Sequence changes in a minibinder against an Mth938-like domain-containing protein

The target was a bacterial Mth938-like domain-containing protein: MRIDFYSFGEVVINGKKYTSDVIIFPNKVNSSWWRKEGHELNMEDIKGIIEAAPKVLIVGTGAFGYVEVKQEVKEFLKSNNIELIAEPTDKSCKLYNEKFQAEEQVIAALHLTC

The starting design was a 64-residue minibinder: SMSYEDVLRALENKDFSLEVMKAIAELVKNGKLTRGQIDRLLALIPPRKREAMRENVEWVLAQQ

The predicted pose of the binder on its target:
Amino acid sequence: MRIDFYSFGEVVINGKKYTSDVIIFPNKVNSSWWRKEGHELNMEDIKGIIEAAPKVLIVGTGAFGYVEVKQEVKEFLKSNNIELIAEPTDKSCKLYNEKFQAEEQVIAALHLTC
Amino acid sequence: SMSYEDVLRALENKDFSLEVMKAIAELVKNGKLTRGQIDRLLALIPPRKREAMRENVEWVLAQQ
């Protein structure tokens, strides 16, 4: 999947517009993705990502970078040999496209607002 | 970096770009805006983006 455009509160992926938080899998977008705490990423938020077993997980931490990836998540990803890249969502979109273009096994979990 | 007046002008010209949204967030984080100024800026933002930005402002201020 390719990210065509990102701005505050919206992303276009393969020509389709999304206005809620998304997980980008290799062949689909989950547009029903929801996190229990608005400014955190916890273990319960990434179960579908874990099942997909990517080599790289990119986390878009919001337009202003305020989403905190909790330590438990960082430790789990490391133990399972999943590289974590957590950046503000505009930077995360650029990094995702680069890794996708390079045919890396990458998943992106994007928070679109703050 | 954009001042309060710069952001106000941008919003009055319907510039709702990521850059303007980031500038608002920066001004709030750095304590550069009064509550009245925050309210005025938010009122100029389209409703869906406004409500998301309002939540951010309240969360940031609560952390301080």
């Amino acid at each position: 999947m390719r990210i065509d455009f990102y701005s505050f509160g919206e992303v276009v992926i393969n020509g389709k517009k999304y206005t809620s938080d998304v997980i980008i899998f290799p062949n689909k977008v989950n547009s029903s993705w929801w996190r229990k705490e608005g400014h955190e990423l916890n273990m319960e938020d990434i179960k579908g990502i874990i099942e997909a077993a990517p080599k790289v997980l990119i986390v878009g931490t919001g337009a202003f970078g305020y989403v905190e990836v909790k330590q438990e998540v960082k430790e789990f990803l490391k133990s399972n040999n999943i590289e974590l890249i957590a950046e503000p969502t505009d930077k995360s979109c650029k990094l995702y496209n680069e890794k996708f273009q390079a045919e890396e096994q990458v998943i992106a979990a994007l928070h679109l607002t703050c | 970096s954009m001042s309060y007046e710069d952001v106000l002008r941008a919003l009055e010209n319907k510039d709702f770009s990521l850059e303007v949204m980031k500038a608002i967030a920066e001004l709030v984080k750095n304590g550069k805006l009064t509550r009245g100024q925050i309210d005025r800026l938010l009122a100029l933002i389209p409703p869906r983006k406004r409500e998301a930005m309002r939540e951010n402002v309240e969360w940031v201020l609560a952390q301080q």

All structures and mutation effects were predicted by computer, not measured.

Given Asn56Ile/Trp59Tyr, the first candidate, predicted binding improved, and it became the current lead. In binder helix 4, Ile56 kept the asparagine's contacts with target Phe64 and Cys114, while Tyr59 replaced tryptophan against target His39 and Tyr66. Isoleucine probably suited its nonpolar neighbors better than an amide did, although neither mutation was tested alone. Binder Lys49 lost a hydrogen bond to the target backbone.

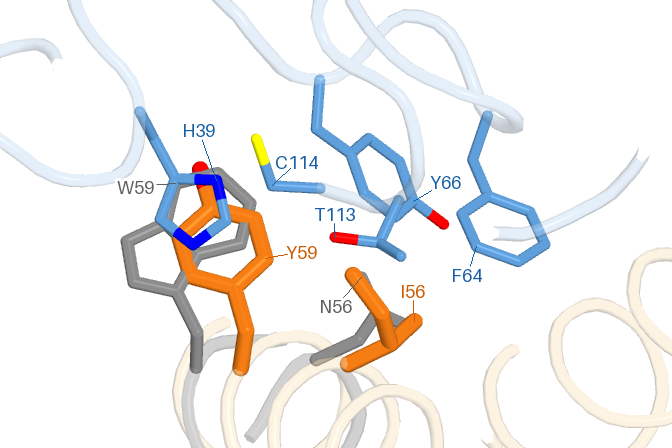
Asn56Ile/Trp59Tyr near target His39, Phe64, Tyr66 and Cys114, with old side chains gray, new ones orange and target residues blue. Throughout, dashed lines are the polar contacts of just the one model drawn; the discussion ignores those that don't recur across predictions.

The next candidate, Phe16Asn/Leu18His/Ala25Leu, was predicted to hurt binding. In helix 2, His18 gained hydrogen bonds with target Ser7 and Phe8 but lost leucine's contact with Asp90, and Leu25 reached beyond target Phe64 to Tyr66. Loop residue 16 no longer grazed target Ser7. The cost of partly burying a polar histidine may have outweighed the added contacts.

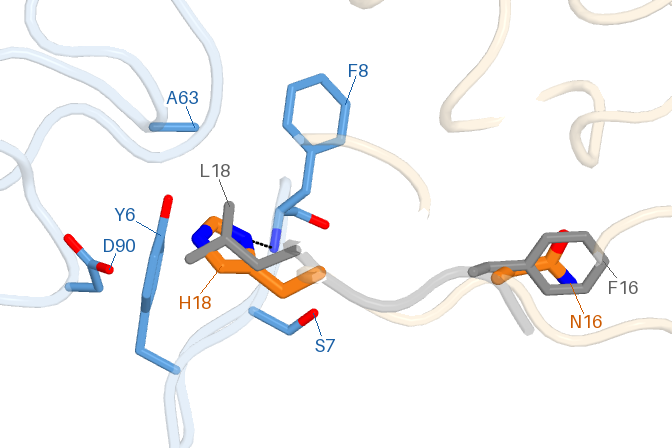
Leu18His and Phe16Asn with target Tyr6, Ser7, Phe8, Ala63 and Asp90.

Taken together, Arg48Lys/Lys49Leu/Tyr59Trp appeared to strongly disfavor predicted binding, and the binder could not be placed reliably. In the current lead, Arg48 hydrogen-bonded to the backbone of target Gly9, and both Arg48 and Lys49 formed salt bridges with target Glu10. Leucine removed a positive charge and lysine lacked arginine's branched hydrogen-bonding group, which plausibly undermined this polar patch.

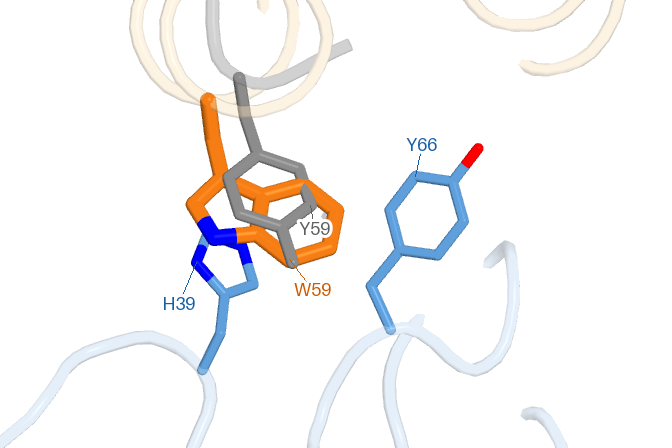
Tyr59Trp beside target His39 and Tyr66.

With Ala23Gly/Ala25Met/Tyr59Pro, expected binding was greatly diminished, and no dependable complex emerged. Proline removed the ring that had rested on target His39 and Tyr66. Binder Ala23 had made no stable target contact, but glycine and proline both tend to destabilize helices, so the two helices facing the target may have suffered.

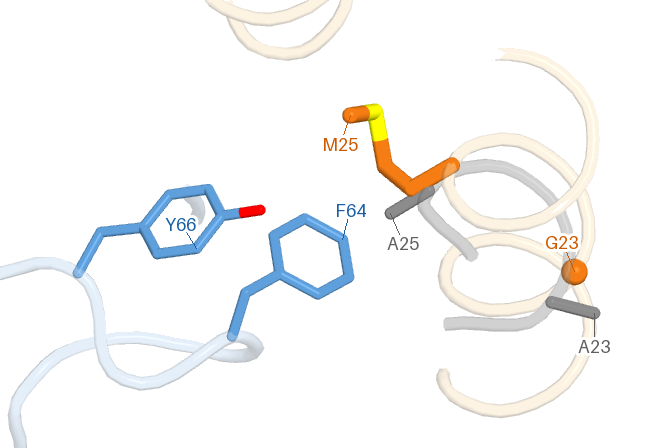
Ala25Met and Ala23Gly with target Phe64 and Tyr66.

Next came Phe16Tyr/Glu55Asp/Gln63Arg, which helped modelled binding and became the current lead. Tyr16 only brushed target Ser7, as phenylalanine had, and binder positions 55 and 63 had no lasting target contact before or after. The contacts did not explain the gain.

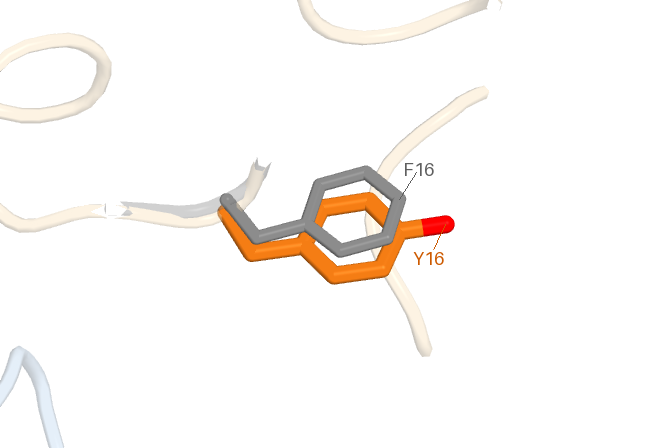
Phe16Tyr, with no target residue near enough to be drawn.

Taken as a pair, the reversions Ile56Asn/Tyr59Trp appeared to weigh heavily against predicted binding. Asn56 still met target Phe64, Tyr66 and Cys114, Trp59 added a hydrogen bond to target His39, and binder Lys49 regained one to the backbone of target Phe8. These bonds did not compensate, suggesting that a nonpolar side chain at position 56 mattered more.

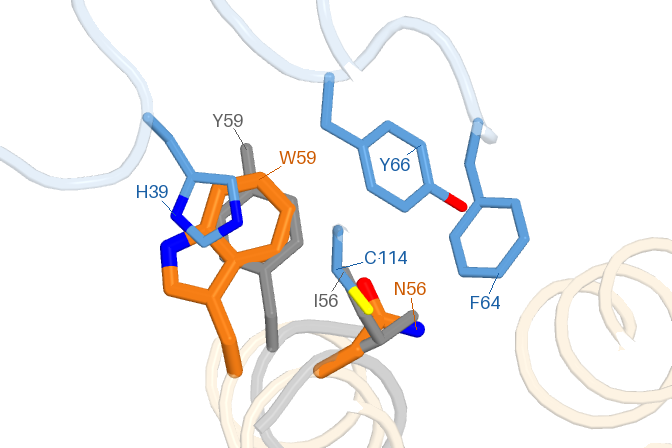
Ile56Asn/Tyr59Trp among target His39, Phe64, Tyr66 and Cys114.

Given Ala25Met/Ile45Leu, computed binding improved, and both mutations were carried forward. Alanine had touched only target Phe64, whereas the longer, flexible Met25 also reached Tyr66. Binder Leu18 and Ile56 picked up contacts with target Tyr6 and Phe8, respectively. Fuller coverage of the aromatic surface was the likeliest explanation, although loop residue 45, which made no steady target contact, could have acted indirectly.

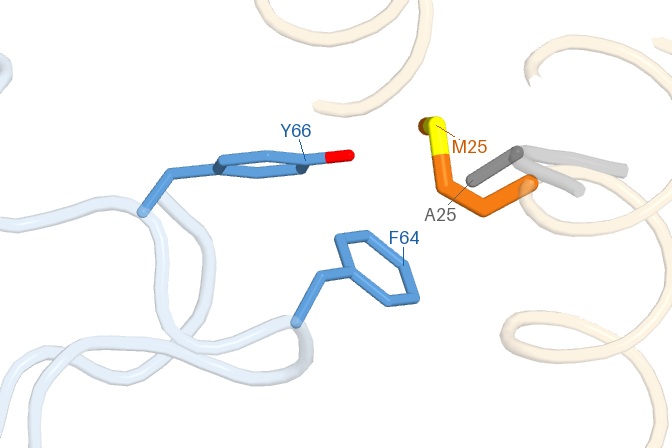
Ala25Met beside target Phe64 and Tyr66.

The following candidate, Lys29Gly/Arg48Tyr, hurt predicted binding. Tyr48 lay against target Gly9 and Thr19 and hydrogen-bonded to the Thr19 backbone, while Gly29 gave up a glancing contact with target Tyr66. Binder Leu18 also left target Tyr6. Losing a positive charge near target Glu10, or placing glycine in helix 2, may have been responsible.

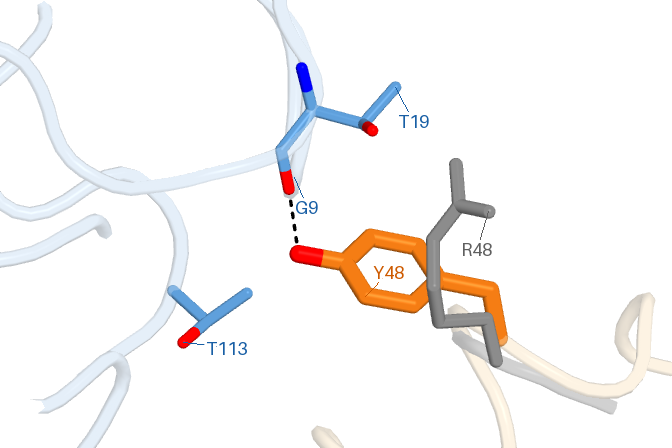
Arg48Tyr with target Gly9, Thr19 and Thr113.

In combination, Leu18Ser/Lys22Tyr appeared highly unfavorable to modelled binding. Leu18 had rested on target Tyr6 and Asp90, with its backbone hydrogen-bonded to Ser7, whereas the small serine made only a hydrogen bond to the backbone of target Phe8. Tyr22 stayed on target Phe64 but could not replace lysine's salt bridge with Asp90. Helix 2 thus lost both packing and charge pairing, which probably explained the drop.

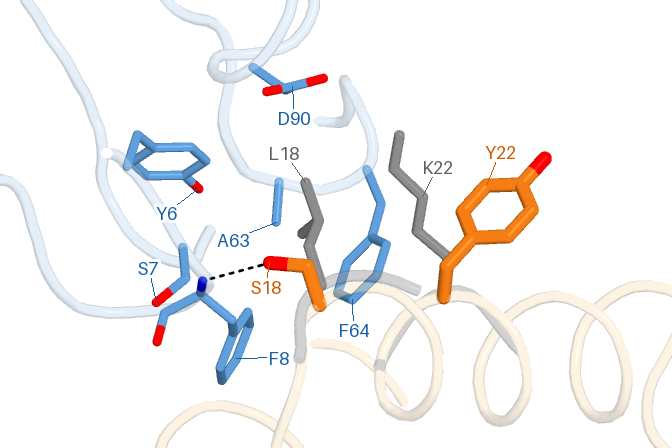
Leu18Ser/Lys22Tyr near target Tyr6, Ser7, Phe8, Phe64 and Asp90.

With Met21Phe/Asp55Arg/Tyr59Trp, expected binding improved, and this candidate became the current lead. Phe21 kept methionine's partners, target Phe8 and Phe64, and its ring may have fitted them more snugly. Trp59 remained on target His39 and Tyr66, Arg55 made no persistent contact, and the backbone of binder Tyr16 gained a hydrogen bond to target Ser7. Tryptophan's presence in an improved design suggested that the earlier losses involving Tyr59Trp owed more to the accompanying mutations.

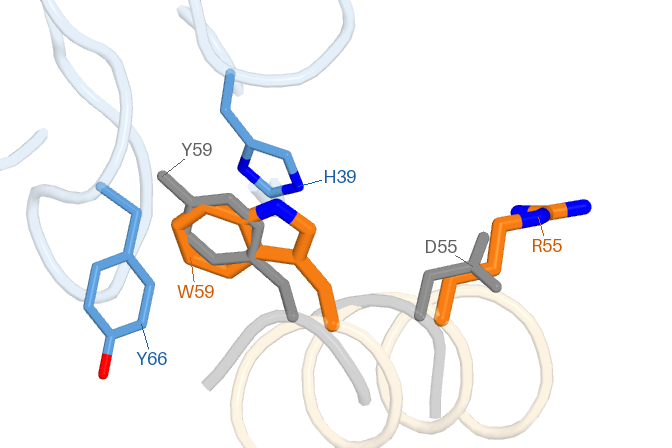
Tyr59Trp and Asp55Arg with target His39 and Tyr66.

Ser17Ala/Phe21Leu came next and was predicted to hurt binding severely, leaving the binder's position uncertain. Ser17 had only skimmed target Ser7, whereas Phe21 had engaged target Phe8 and Phe64. A shorter, branched leucine may have been unable to span those rings, although the serine could also have been stabilizing the start of helix 2.

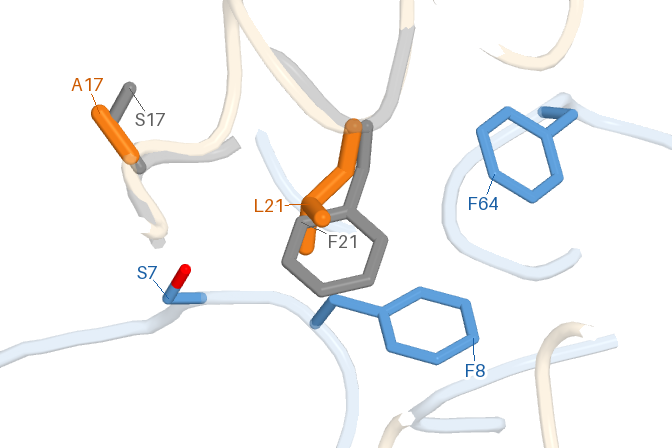
Phe21Leu and Ser17Ala laid onto the earlier design's pose, with target Ser7, Phe8 and Phe64.

Taken together, Ser17Leu/Met53Leu appeared to sharply disfavor computed binding. Leu53 still touched target Phe8 and Phe64, but contacts elsewhere disappeared: binder Leu18 lost its hydrogen bond to target Ser7, Met25 left target Tyr66, and Arg48 left target Thr19. Branching at position 53 or an altered loop at position 17 may have changed how the binder was seated.

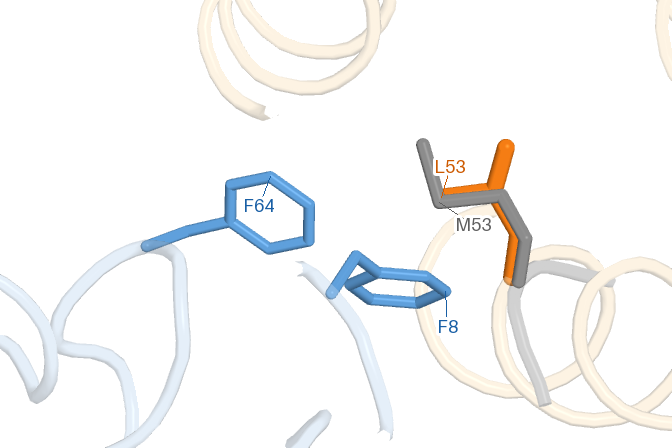
Met53Leu beside target Phe8 and Phe64.

Given Ser17Ile/Phe21Val/Arg48Lys, predicted binding was much diminished, with no trustworthy bound arrangement. Valine offered far less surface to target Phe8 and Phe64. Lysine kept the charge but perhaps not the geometry with which Arg48 had engaged target Gly9, Glu10 and Thr19. Binder Ser17 was again replaced, so the causes could not be separated.

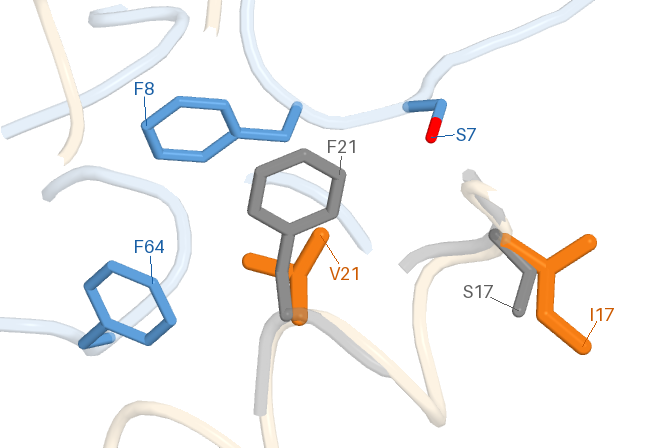
Phe21Val and Ser17Ile laid onto the earlier design's pose, with target Ser7, Phe8 and Phe64.

Another candidate, Leu18Gln/Phe21Trp/Ile56Leu, badly hurt modelled binding and gave no well-defined complex. Ile56 had nestled among target Phe8, Phe64, Tyr66, Thr113 and Cys114, where even its isomer might have fitted poorly. Tryptophan may also have been too bulky at position 21, and glutamine too polar to replace Leu18 against target Tyr6.

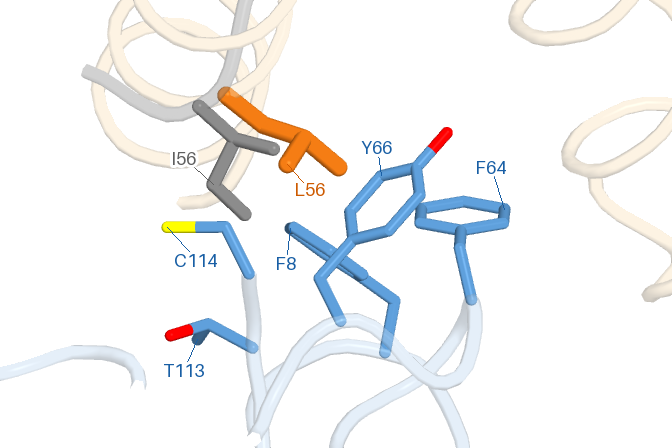
Ile56Leu among target Phe8, Phe64, Tyr66, Thr113 and Cys114.

As a pair, Tyr16Val/Leu18Val appeared to disfavor predicted binding. Both positions lost their backbone hydrogen bonds to target Ser7, and the shorter Val18 touched target Asp90 but no longer Tyr6. Binder Glu19 also came close to the like-charged Asp90. Valine, which branches next to the backbone, may have reshaped this segment.

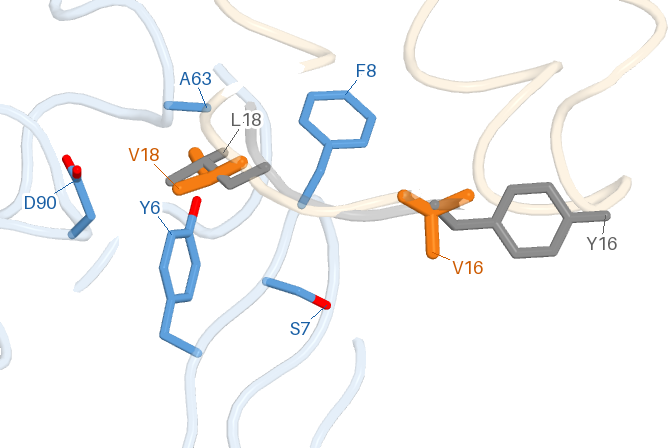
Leu18Val and Tyr16Val with target Tyr6, Ser7, Phe8, Ala63 and Asp90.

With Phe21Leu/Met53Arg/Val60Phe, expected binding fell steeply, and the binder sat differently on the target. Leu21 retained target Phe64 but lost Phe8, Arg53 lost methionine's contacts with both, and Phe60 lost valine's contact with target Tyr66. A charged arginine was probably hard to accommodate in this hydrophobic cluster, though the other mutations may have contributed.

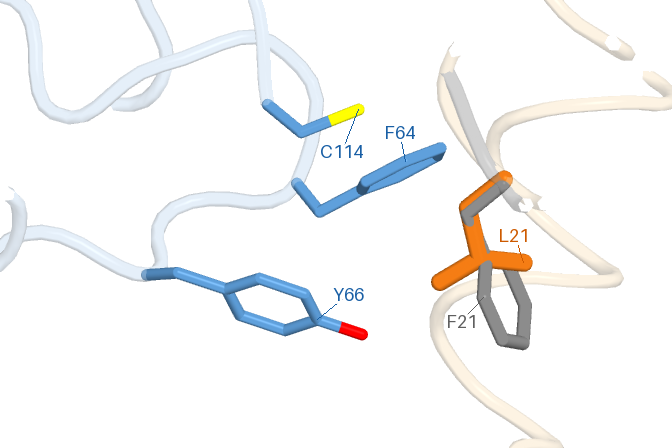
Phe21Leu with the old binder laid onto the new pose, showing target Phe64, Tyr66 and Cys114.

The best design overall was the candidate produced by Met21Phe/Asp55Arg/Tyr59Trp: SMSYEDVLRALENKDYSLEVFKAIMELVKNGKLTRGQIDRLLALLPPRKREAMRRIVEWVLARQ

It differed from the start by Phe16Tyr/Met21Phe/Ala25Met/Ile45Leu/Glu55Arg/Asn56Ile/Gln63Arg, position 59 having returned to tryptophan. Its predicted binding was far better than that of the starting design, and its interface was modelled with confidence.

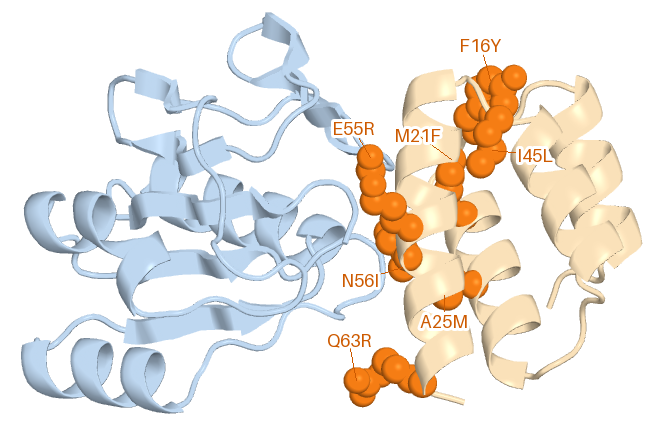
The final complex, with the target pale blue, the binder pale orange and side chains that differ from the start as orange spheres.

Overall, the predictions favored a closely fitted hydrophobic surface over target Phe8, Phe64 and Tyr66. The binder supplied it with an aromatic ring at position 21, flexible methionines at 25 and 53, and isoleucine at 56, flanked by the small Ala52 and Val60. Either tyrosine or tryptophan served at position 59, against target His39 and Tyr66. Around this center, the favored binder kept Ser17 and Leu18, backbone hydrogen bonds from positions 16 and 18 to target Ser7, and positive charges facing the target's acids: Lys22 for Asp90, and Arg48 and Lys49 for Glu10.

Because mutations always came in groups, these preferences for individual positions remained inferences. The predictions disfavored candidates with glycine or proline in the interface helices, polar or charged residues at binder positions 18, 53 or 56, a smaller residue at 18, or leucine, valine or tryptophan at 21. Even conservative swaps at 48, 53 and 56 accompanied large losses, and new hydrogen bonds did not rescue candidates that gave up hydrophobic fit or complementary charge.